Shaping a nanobody against a Bacillus DUF4183 protein

The target was a DUF4183 domain-containing protein from Bacillus paramycoides, possibly represented here by a single domain. Its site spanned strands, loops and short helices, and mixed acidic side chains with a lysine, polar residues and a tryptophan.

Target sequence: MPKKISNELYYAISNGIQVTYTNEDKLDLYQSVNIHSPDRVSYINLFINGLLQSPNSYKVEEWQLSLITNLAPKKGTLIILQFITLL

Starting nanobody: QVQLVESGGGLVQAGGSLRLSCTASGYTLSNIRLAWYRQAPGKERELVAAISSLGRPYYADSVKGRFTISRDNTKNTVSLQMDSLKPEDTAVYYCNARDYYGNRRSSDSFWGQGTQVTVSS

Co-folded model of the target and the binder:
Amino acid sequence: MPKKISNELYYAISNGIQVTYTNEDKLDLYQSVNIHSPDRVSYINLFINGLLQSPNSYKVEEWQLSLITNLAPKKGTLIILQFITLL
Amino acid sequence: QVQLVESGGGLVQAGGSLRLSCTASGYTLSNIRLAWYRQAPGKERELVAAISSLGRPYYADSVKGRFTISRDNTKNTVSLQMDSLKPEDTAVYYCNARDYYGNRRSSDSFWGQGTQVTVSS
């Protein structure tokens, strides 16, 4: 059974156009991490403007988040990837 | 049935170059994440380089600036150009294809059988 849970957050801000996010888009916030692949963590959640997104609306790979949408998030919208690892 | 076949390994002096190639049969590699891993004796397998489903490369810190990953979807091939080789790069190199869905990894993953790279001093 896991004895510890790791919680790491990647932050980015939408420019109103992009649907692909990488480590270069990372905000220089305290504890902001690079984008992990599903192979390295237990769970991944995506929040756009604080709203949890359905897994069928995006794809996460090593160092890349792709939104599956016809409309990019509004400029200034906060993008958060949450990486949870059961240790 | 899917097969990934690596080629291009061998013995090279430090400072030299090798180009690894991996060709798939029974599966089309376009729009899938491709990677090269390596494993030296007594060590864990480690990611060396990956190229995303959209063509974005990523490199381990130990090889950044020396190695270049590329894909040719028309030839169903992923390659690893290895320059400025060091003895520490000595390992068996494995080609890997694994897709991801949403926030999950695919249970399907394809591996080559490996090609030996030996870098002498």

Residues were numbered sequentially along each chain, not by an antibody convention. Every structure and binding outcome here was predicted by computer, and none was measured. Each trial made substitutions in the binder and compared the variant with the incumbent, the best design up to that point.

Trial 1 made R33K and L54I. In the binder's CDR1, R33 had formed a salt bridge with target E62, while L54 in CDR2 lay against target Q64. The variant was far inferior by the score and could not be placed reliably on the target. Lysine keeps the charge and isoleucine the hydrophobicity, so altered reach or shape may have mattered.

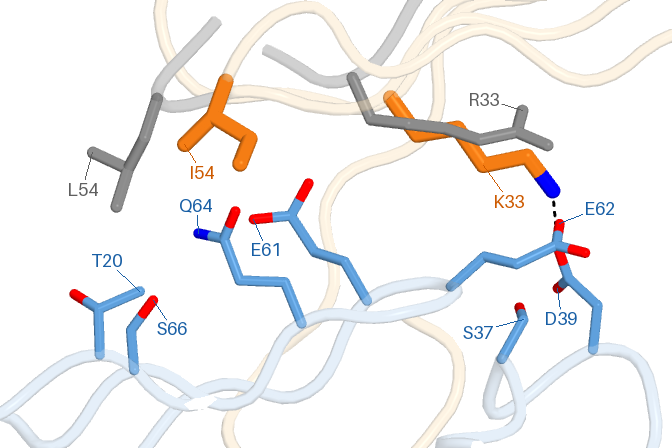
R33K and L54I near target E62 and Q64, with old side chains gray, new ones orange and target residues blue. Only one of the repeated predictions is pictured each time, with dashes for its possible hydrogen bonds; the text counts only contacts that most of the models share.

Trial 2 combined R56S and Y58T in CDR2. The arginine had rested on target T22 and paired with target E24, and the tyrosine had leaned on target W63. A much weaker binder was expected. Its position was uncertain, plausibly because the shorter side chains gave up both charge pairing and aromatic packing.

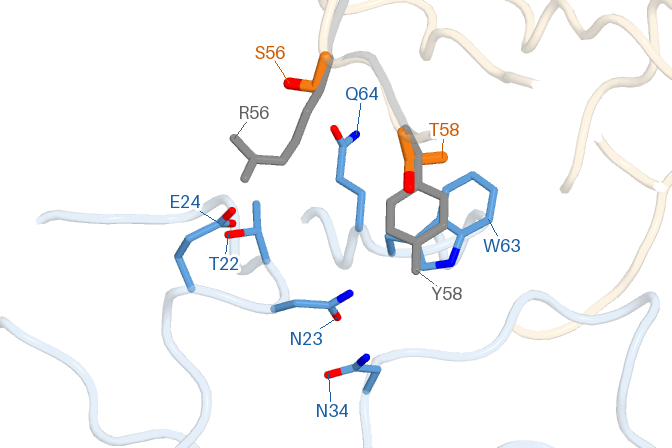
R56S and Y58T, overlaid on the earlier design's pose, near target T22, E24 and W63.

Trial 3 introduced R33D and L54F, again replacing the partners of target E62 and Q64. The score was far inferior, and no dependable binding geometry emerged. Aspartate might have been repelled by target E61 and E62, although the bulky phenylalanine could also have been responsible.

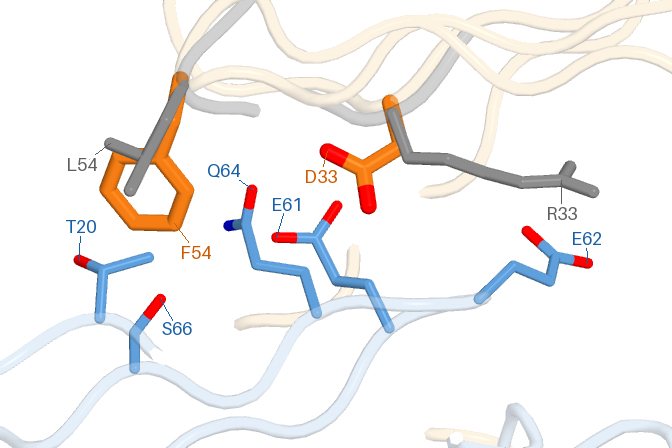
R33D and L54F, overlaid on the earlier design's pose, near target E61, E62 and Q64.

Trial 4 made R98K and N103A in CDR3. The arginine had formed a salt bridge with target D39; the asparagine had hydrogen-bonded to the backbone of target I44 and nestled against target I44, P55 and Y58. This variant was expected to bind more weakly, and its placement was unresolved. Alanine cannot supply that side-chain bond, which may explain part of the decline.

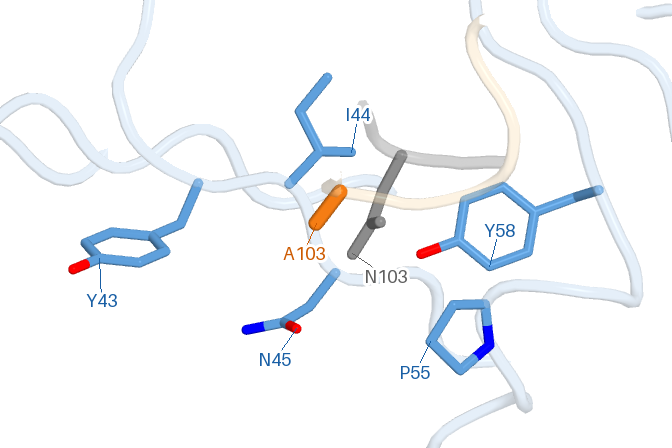
N103A beside target I44, P55 and Y58.

Trial 5 paired R33S with Y58N, replacing the arginine that bridged to target E62 and the tyrosine that lay on target W63. The variant was far superior by the score and became the incumbent. Binder S33 hydrogen-bonded to target E61, and N58 fitted against target T22 and W63. Binder S53 and R56 gained hydrogen bonds to target K59 and T20, respectively, while D99 and R105 lost their salt bridges. These compact polar residues may have let CDR2 settle more closely, but neither could be credited alone.

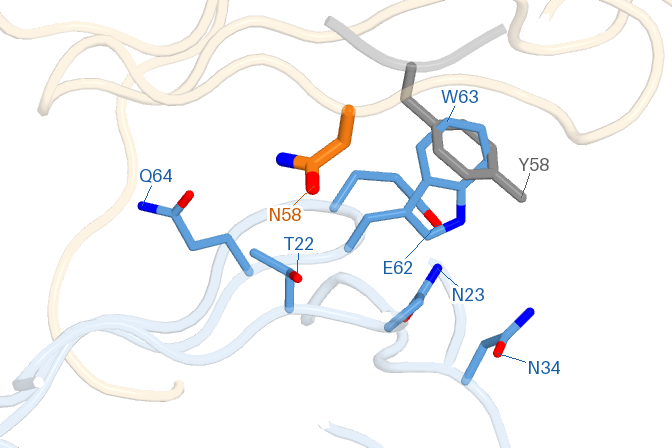
Y58N beside target T22, W63 and Q64.

Trial 6 made Y101E and S106A in CDR3. The tyrosine had hydrogen-bonded to target N56, and the serine to target D39 through both backbone and side chain. A stronger binder was expected, and this design was carried forward. Binder E101 only grazed target K59, A106 kept the backbone bond, and R98 gained a salt bridge with target E62. That pairing may have outweighed the lost bonds, though the contacts did not show how it arose.

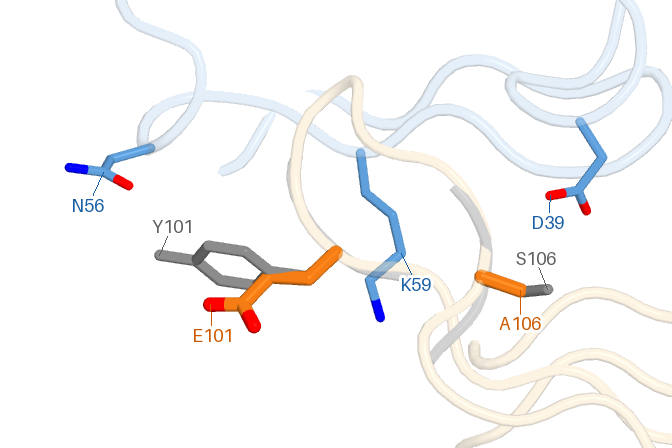
S106A and Y101E near target D39, N56 and K59.

Trial 7 tested S53G and A106K. The serine had hydrogen-bonded to target K59 and E61, and the alanine's backbone to target D39. By the score, the variant was markedly inferior. The glycine scarcely reached target E61 and the lysine found no lasting partner. Binder R105 regained its salt bridge to target D39, but this apparently could not replace the hydrogen bonds.

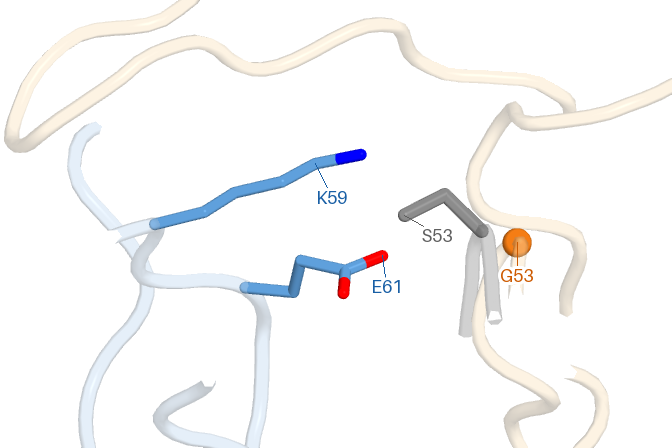
S53G beside target K59 and E61.

Trial 8 made L54H and N58Y. The leucine had only brushed target T20 and S66, while the incumbent's asparagine lay on target T22 and W63 and hydrogen-bonded to target Q64. Predicted binding was much weaker. The histidine made little contact. The tyrosine spread across target T22, N23, E24 and W63, but the bond to target Q64 disappeared, as did those from binder S53 to target E61. The larger ring may have shifted CDR2.

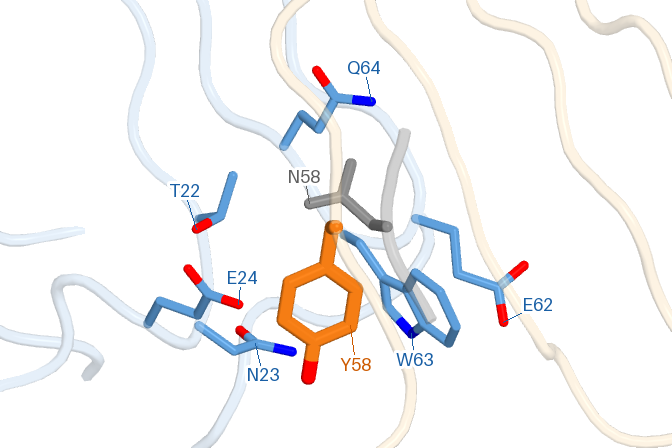
N58Y beside target T22, N23, E24 and W63.

Trial 9 combined Y59H and Y100F. Binder Y59 had scarcely met target W63, whereas Y100 rested on target P38, D39, K59 and E61 and hydrogen-bonded to D39. The score was essentially unchanged, and the incumbent stayed. The histidine remained peripheral, and the phenylalanine still lay against target P38, D39 and E61. This suggested that the ring mattered more than its hydroxyl.

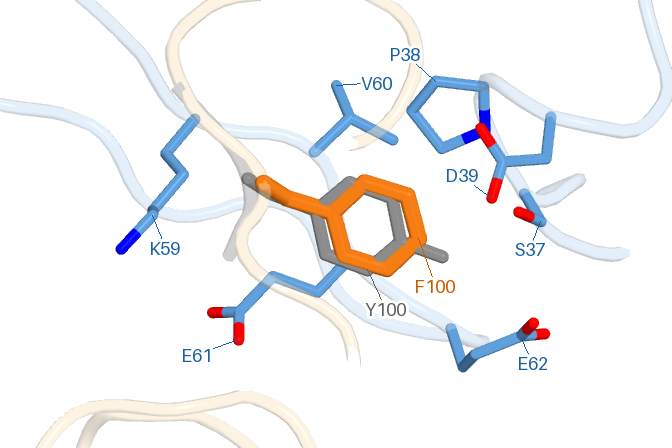
Y100F beside target P38, D39 and E61.

Trial 10 joined Y100F to A106E, changing the ring beside target P38 and the residue whose backbone bonded to target D39. The variant was expected to bind far more weakly and had no reliable placement. Since Y100F had been tolerated in trial 9, the likelier cause was the glutamate, which would bring negative charge toward target D39.

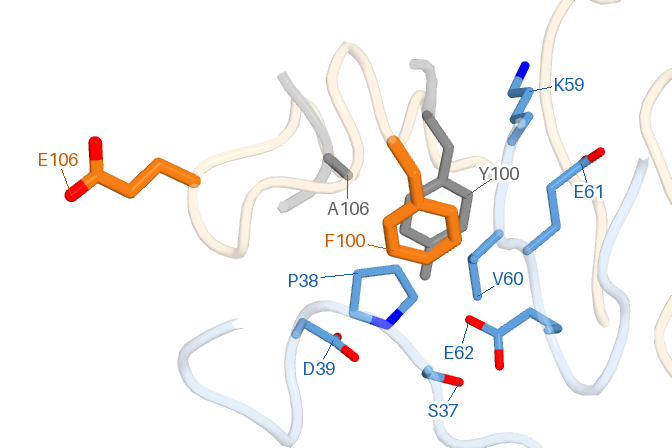
Y100F and A106E near target P38, D39 and E61.

Trial 11 made S52D and Y100K, replacing the serine hydrogen-bonded to target Q64 and the tyrosine lying across target P38, D39, K59 and E61. The result was greatly inferior by the score, with an uncertain binding geometry. Lysine might complement the nearby acids, but it lacks a flat packing face, and the aspartate added charge near an already acidic strand.

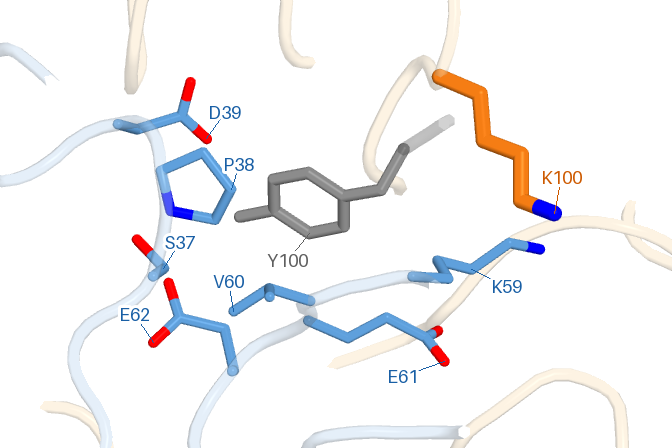
Y100K, overlaid on the earlier design's pose, near target P38, D39, K59 and E61.

Trial 12 changed the same partners of target Q64 and the P38 region with S52I and Y100D. Much weaker binding was predicted, and the complex was poorly defined. Isoleucine cannot make serine's hydrogen bond, and aspartate probably suited the space between target D39 and E61 poorly.

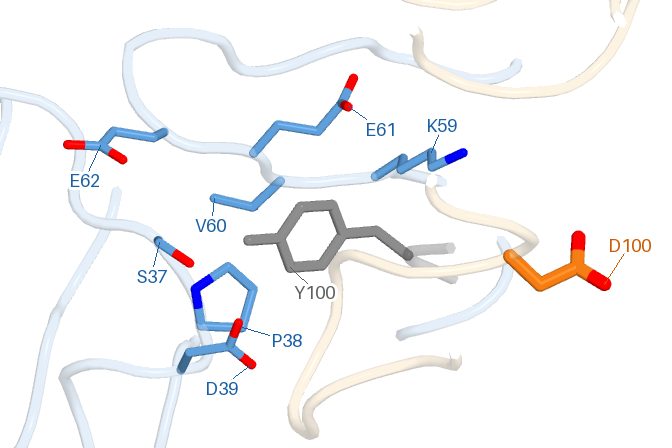
Y100D beside target P38, D39 and E61.

Trial 13 introduced S53D and Y59I. The serine had bonded to target K59 and E61, while the tyrosine barely reached target W63. This design scored as far inferior. The isoleucine stayed marginal, the aspartate held no consistent contact, and binder R56 lost its hold on target T20 and Q64. As with glycine in trial 7, losing the serine's hydroxyl seemed costly, perhaps compounded here by repulsion from target E61.

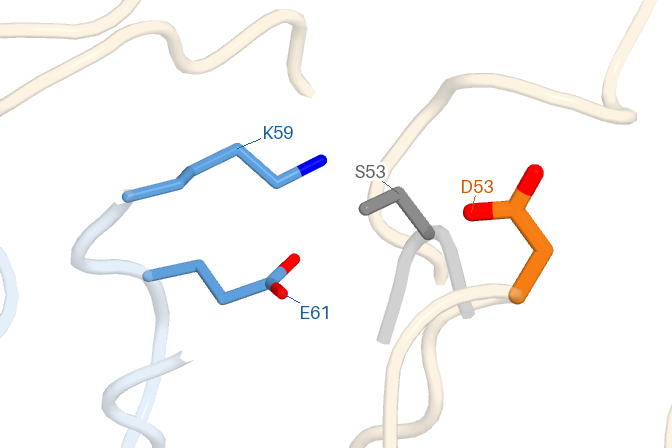
S53D beside target K59 and E61.

Trial 14 made S33Y and S53R. Both serines had hydrogen-bonded to target E61, and S53 also to target K59. The variant was expected to be a much weaker binder. The tyrosine lay against target E61 and E62, the arginine approached the like charge of target K59, and binder R98 lost its bridge to target E62. Crowding and repulsion were both plausible causes.

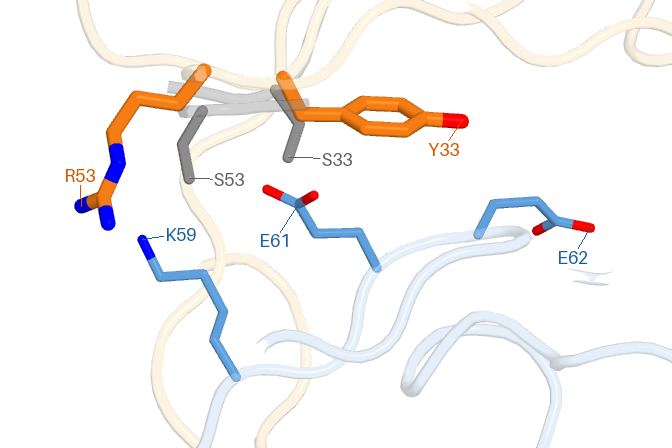
S53R and S33Y near target K59, E61 and E62.

Trial 15 tested N58E and N103D. Binder N58 had contacted target T22, W63 and Q64, and N103 had bonded to the backbone of target I44. The score marked the variant as far inferior, and no trustworthy arrangement was found. Both substitutions exchanged a neutral amide for a carboxylate, which cannot normally donate a hydrogen bond and is costly to bury.

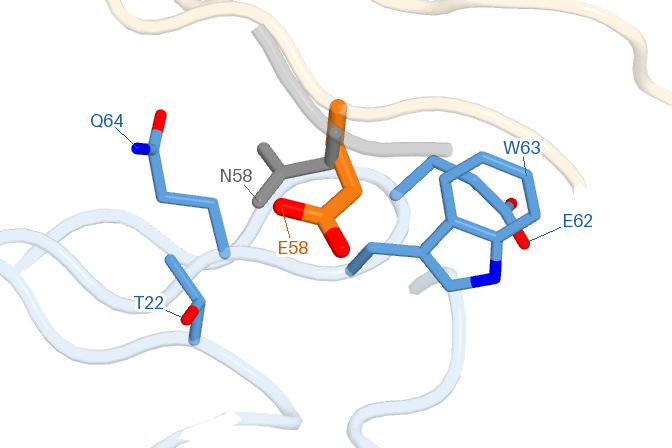
N58E beside target T22, W63 and Q64.

Trial 16 combined S52I and N58D, replacing residues that both hydrogen-bonded to target Q64. Expected binding fell sharply, and the binder's position was unclear. Aspartate nearly matches asparagine in shape, so its charge was suspect, but S52I had also appeared in trial 12 and could have accounted for the loss.

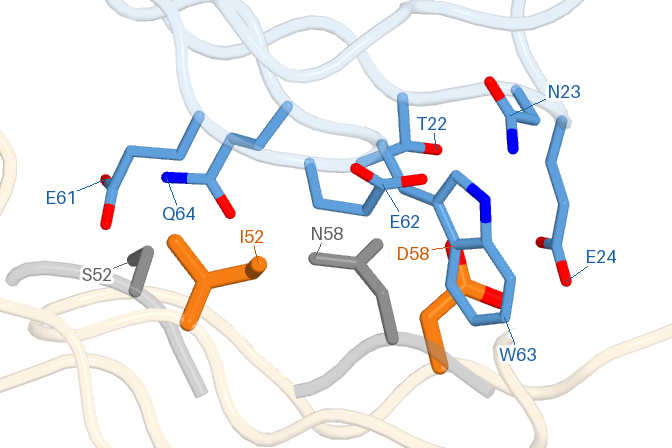
N58D and S52I near target T22, W63 and Q64.

Trial 17 made N103H and R104L. The asparagine had fitted among target I44, P55 and Y58, while the arginine only skimmed target P38. The variant was far inferior by the score and could not be positioned with confidence. Alongside the alanine and aspartate variants, this hinted that position 103 needed asparagine's particular size and bonding, though it was never changed alone.

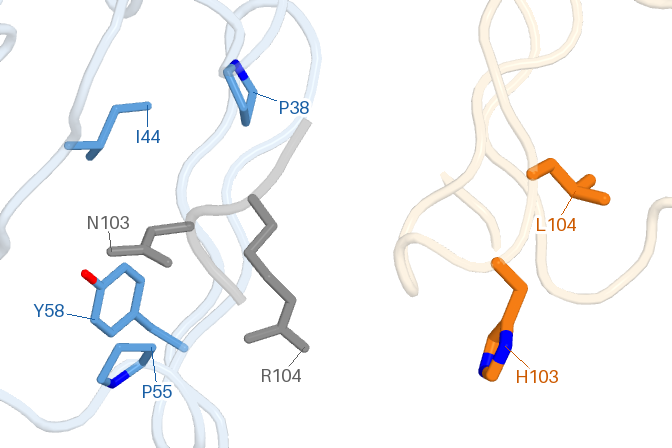
N103H and R104L, overlaid on the earlier design's pose, near target P38, I44, P55 and Y58.

Trial 18 paired S33Y with Y100E, replacing the serine bonded to target E61 and the ring beside target P38 and D39. A far weaker binder was expected, with no well-defined complex. Glutamate would remove the aromatic face and add charge among acids, while the new tyrosine may have crowded target E61.

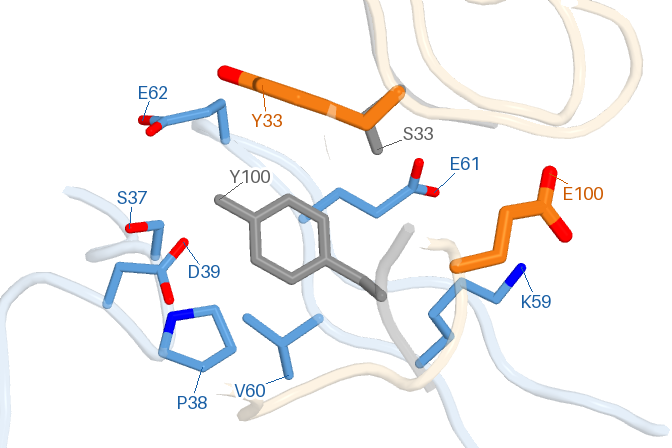
Y100E and S33Y, overlaid on the earlier design's pose, near target P38, D39, E61 and E62.

Trial 19 made S33R and R105T. The serine had bonded to target E61, and the arginine to the backbone of target D39 and V41. The variant was substantially inferior by the score. Binder R33 recovered its original salt bridge with target E62, but R98 lost its own, suggesting competition. The threonine merely rested on target D39, while binder Y100 lost its packing there and A106 its backbone bond.

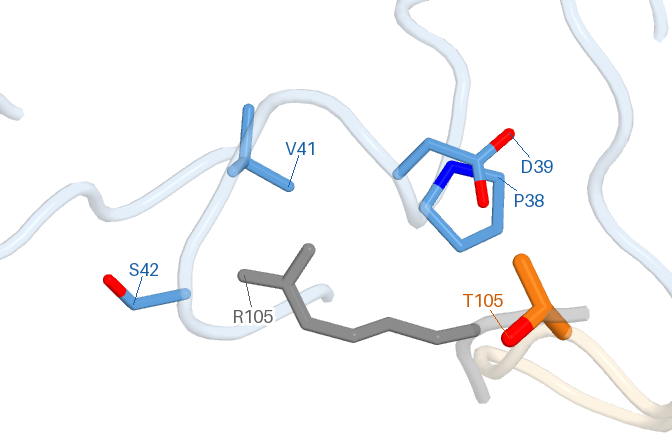
R105T beside target D39 and V41.

The best design overall came from trial 6 and carried R33S, Y58N, Y101E and S106A. It was far superior to the start by the score, although its predicted interface was only moderately confident.

Final nanobody: QVQLVESGGGLVQAGGSLRLSCTASGYTLSNISLAWYRQAPGKERELVAAISSLGRPNYADSVKGRFTISRDNTKNTVSLQMDSLKPEDTAVYYCNARDYEGNRRASDSFWGQGTQVTVSS

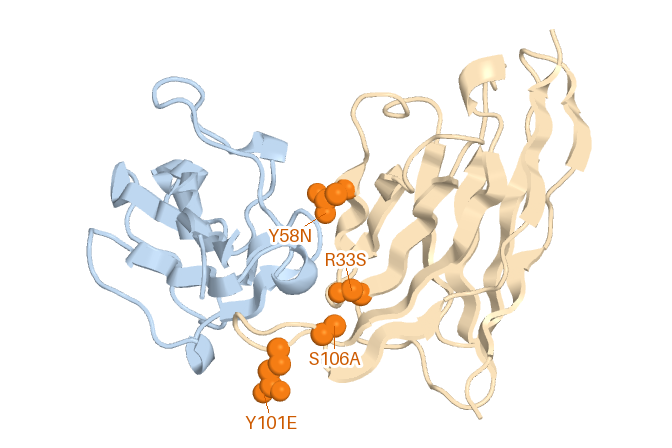
The whole final complex, with the target pale blue, the binder pale orange and side chains that differ from the start as orange spheres.

The predictions favored small, neutral hydrogen-bonding residues along the target's K59 to Q64 stretch: serine at binder positions 33, 52 and 53, and asparagine at 58. Beside them, binder R56 bonded to target T20 and T22, and framework L47 lay against target E62 and W63. In CDR3, they favored an aromatic ring at 100 over target P38 and D39, arginine at 98 bridging target D39 and E62, and alanine at 106. Binder G102, N103 and R105 gripped the target backbone at V60, I44, and D39 and V41, respectively.

Because substitutions came in pairs, these preferences remained inferences. The predictions disfavored bulk at binder positions 33, 53 and 58, charge in place of the ring at 100, and new acids at 52, 53, 58, 103 or 106. Positive charge was no general remedy for this acidic site either, and appeared useful only where it fitted without disturbing the surrounding hydrogen bonds.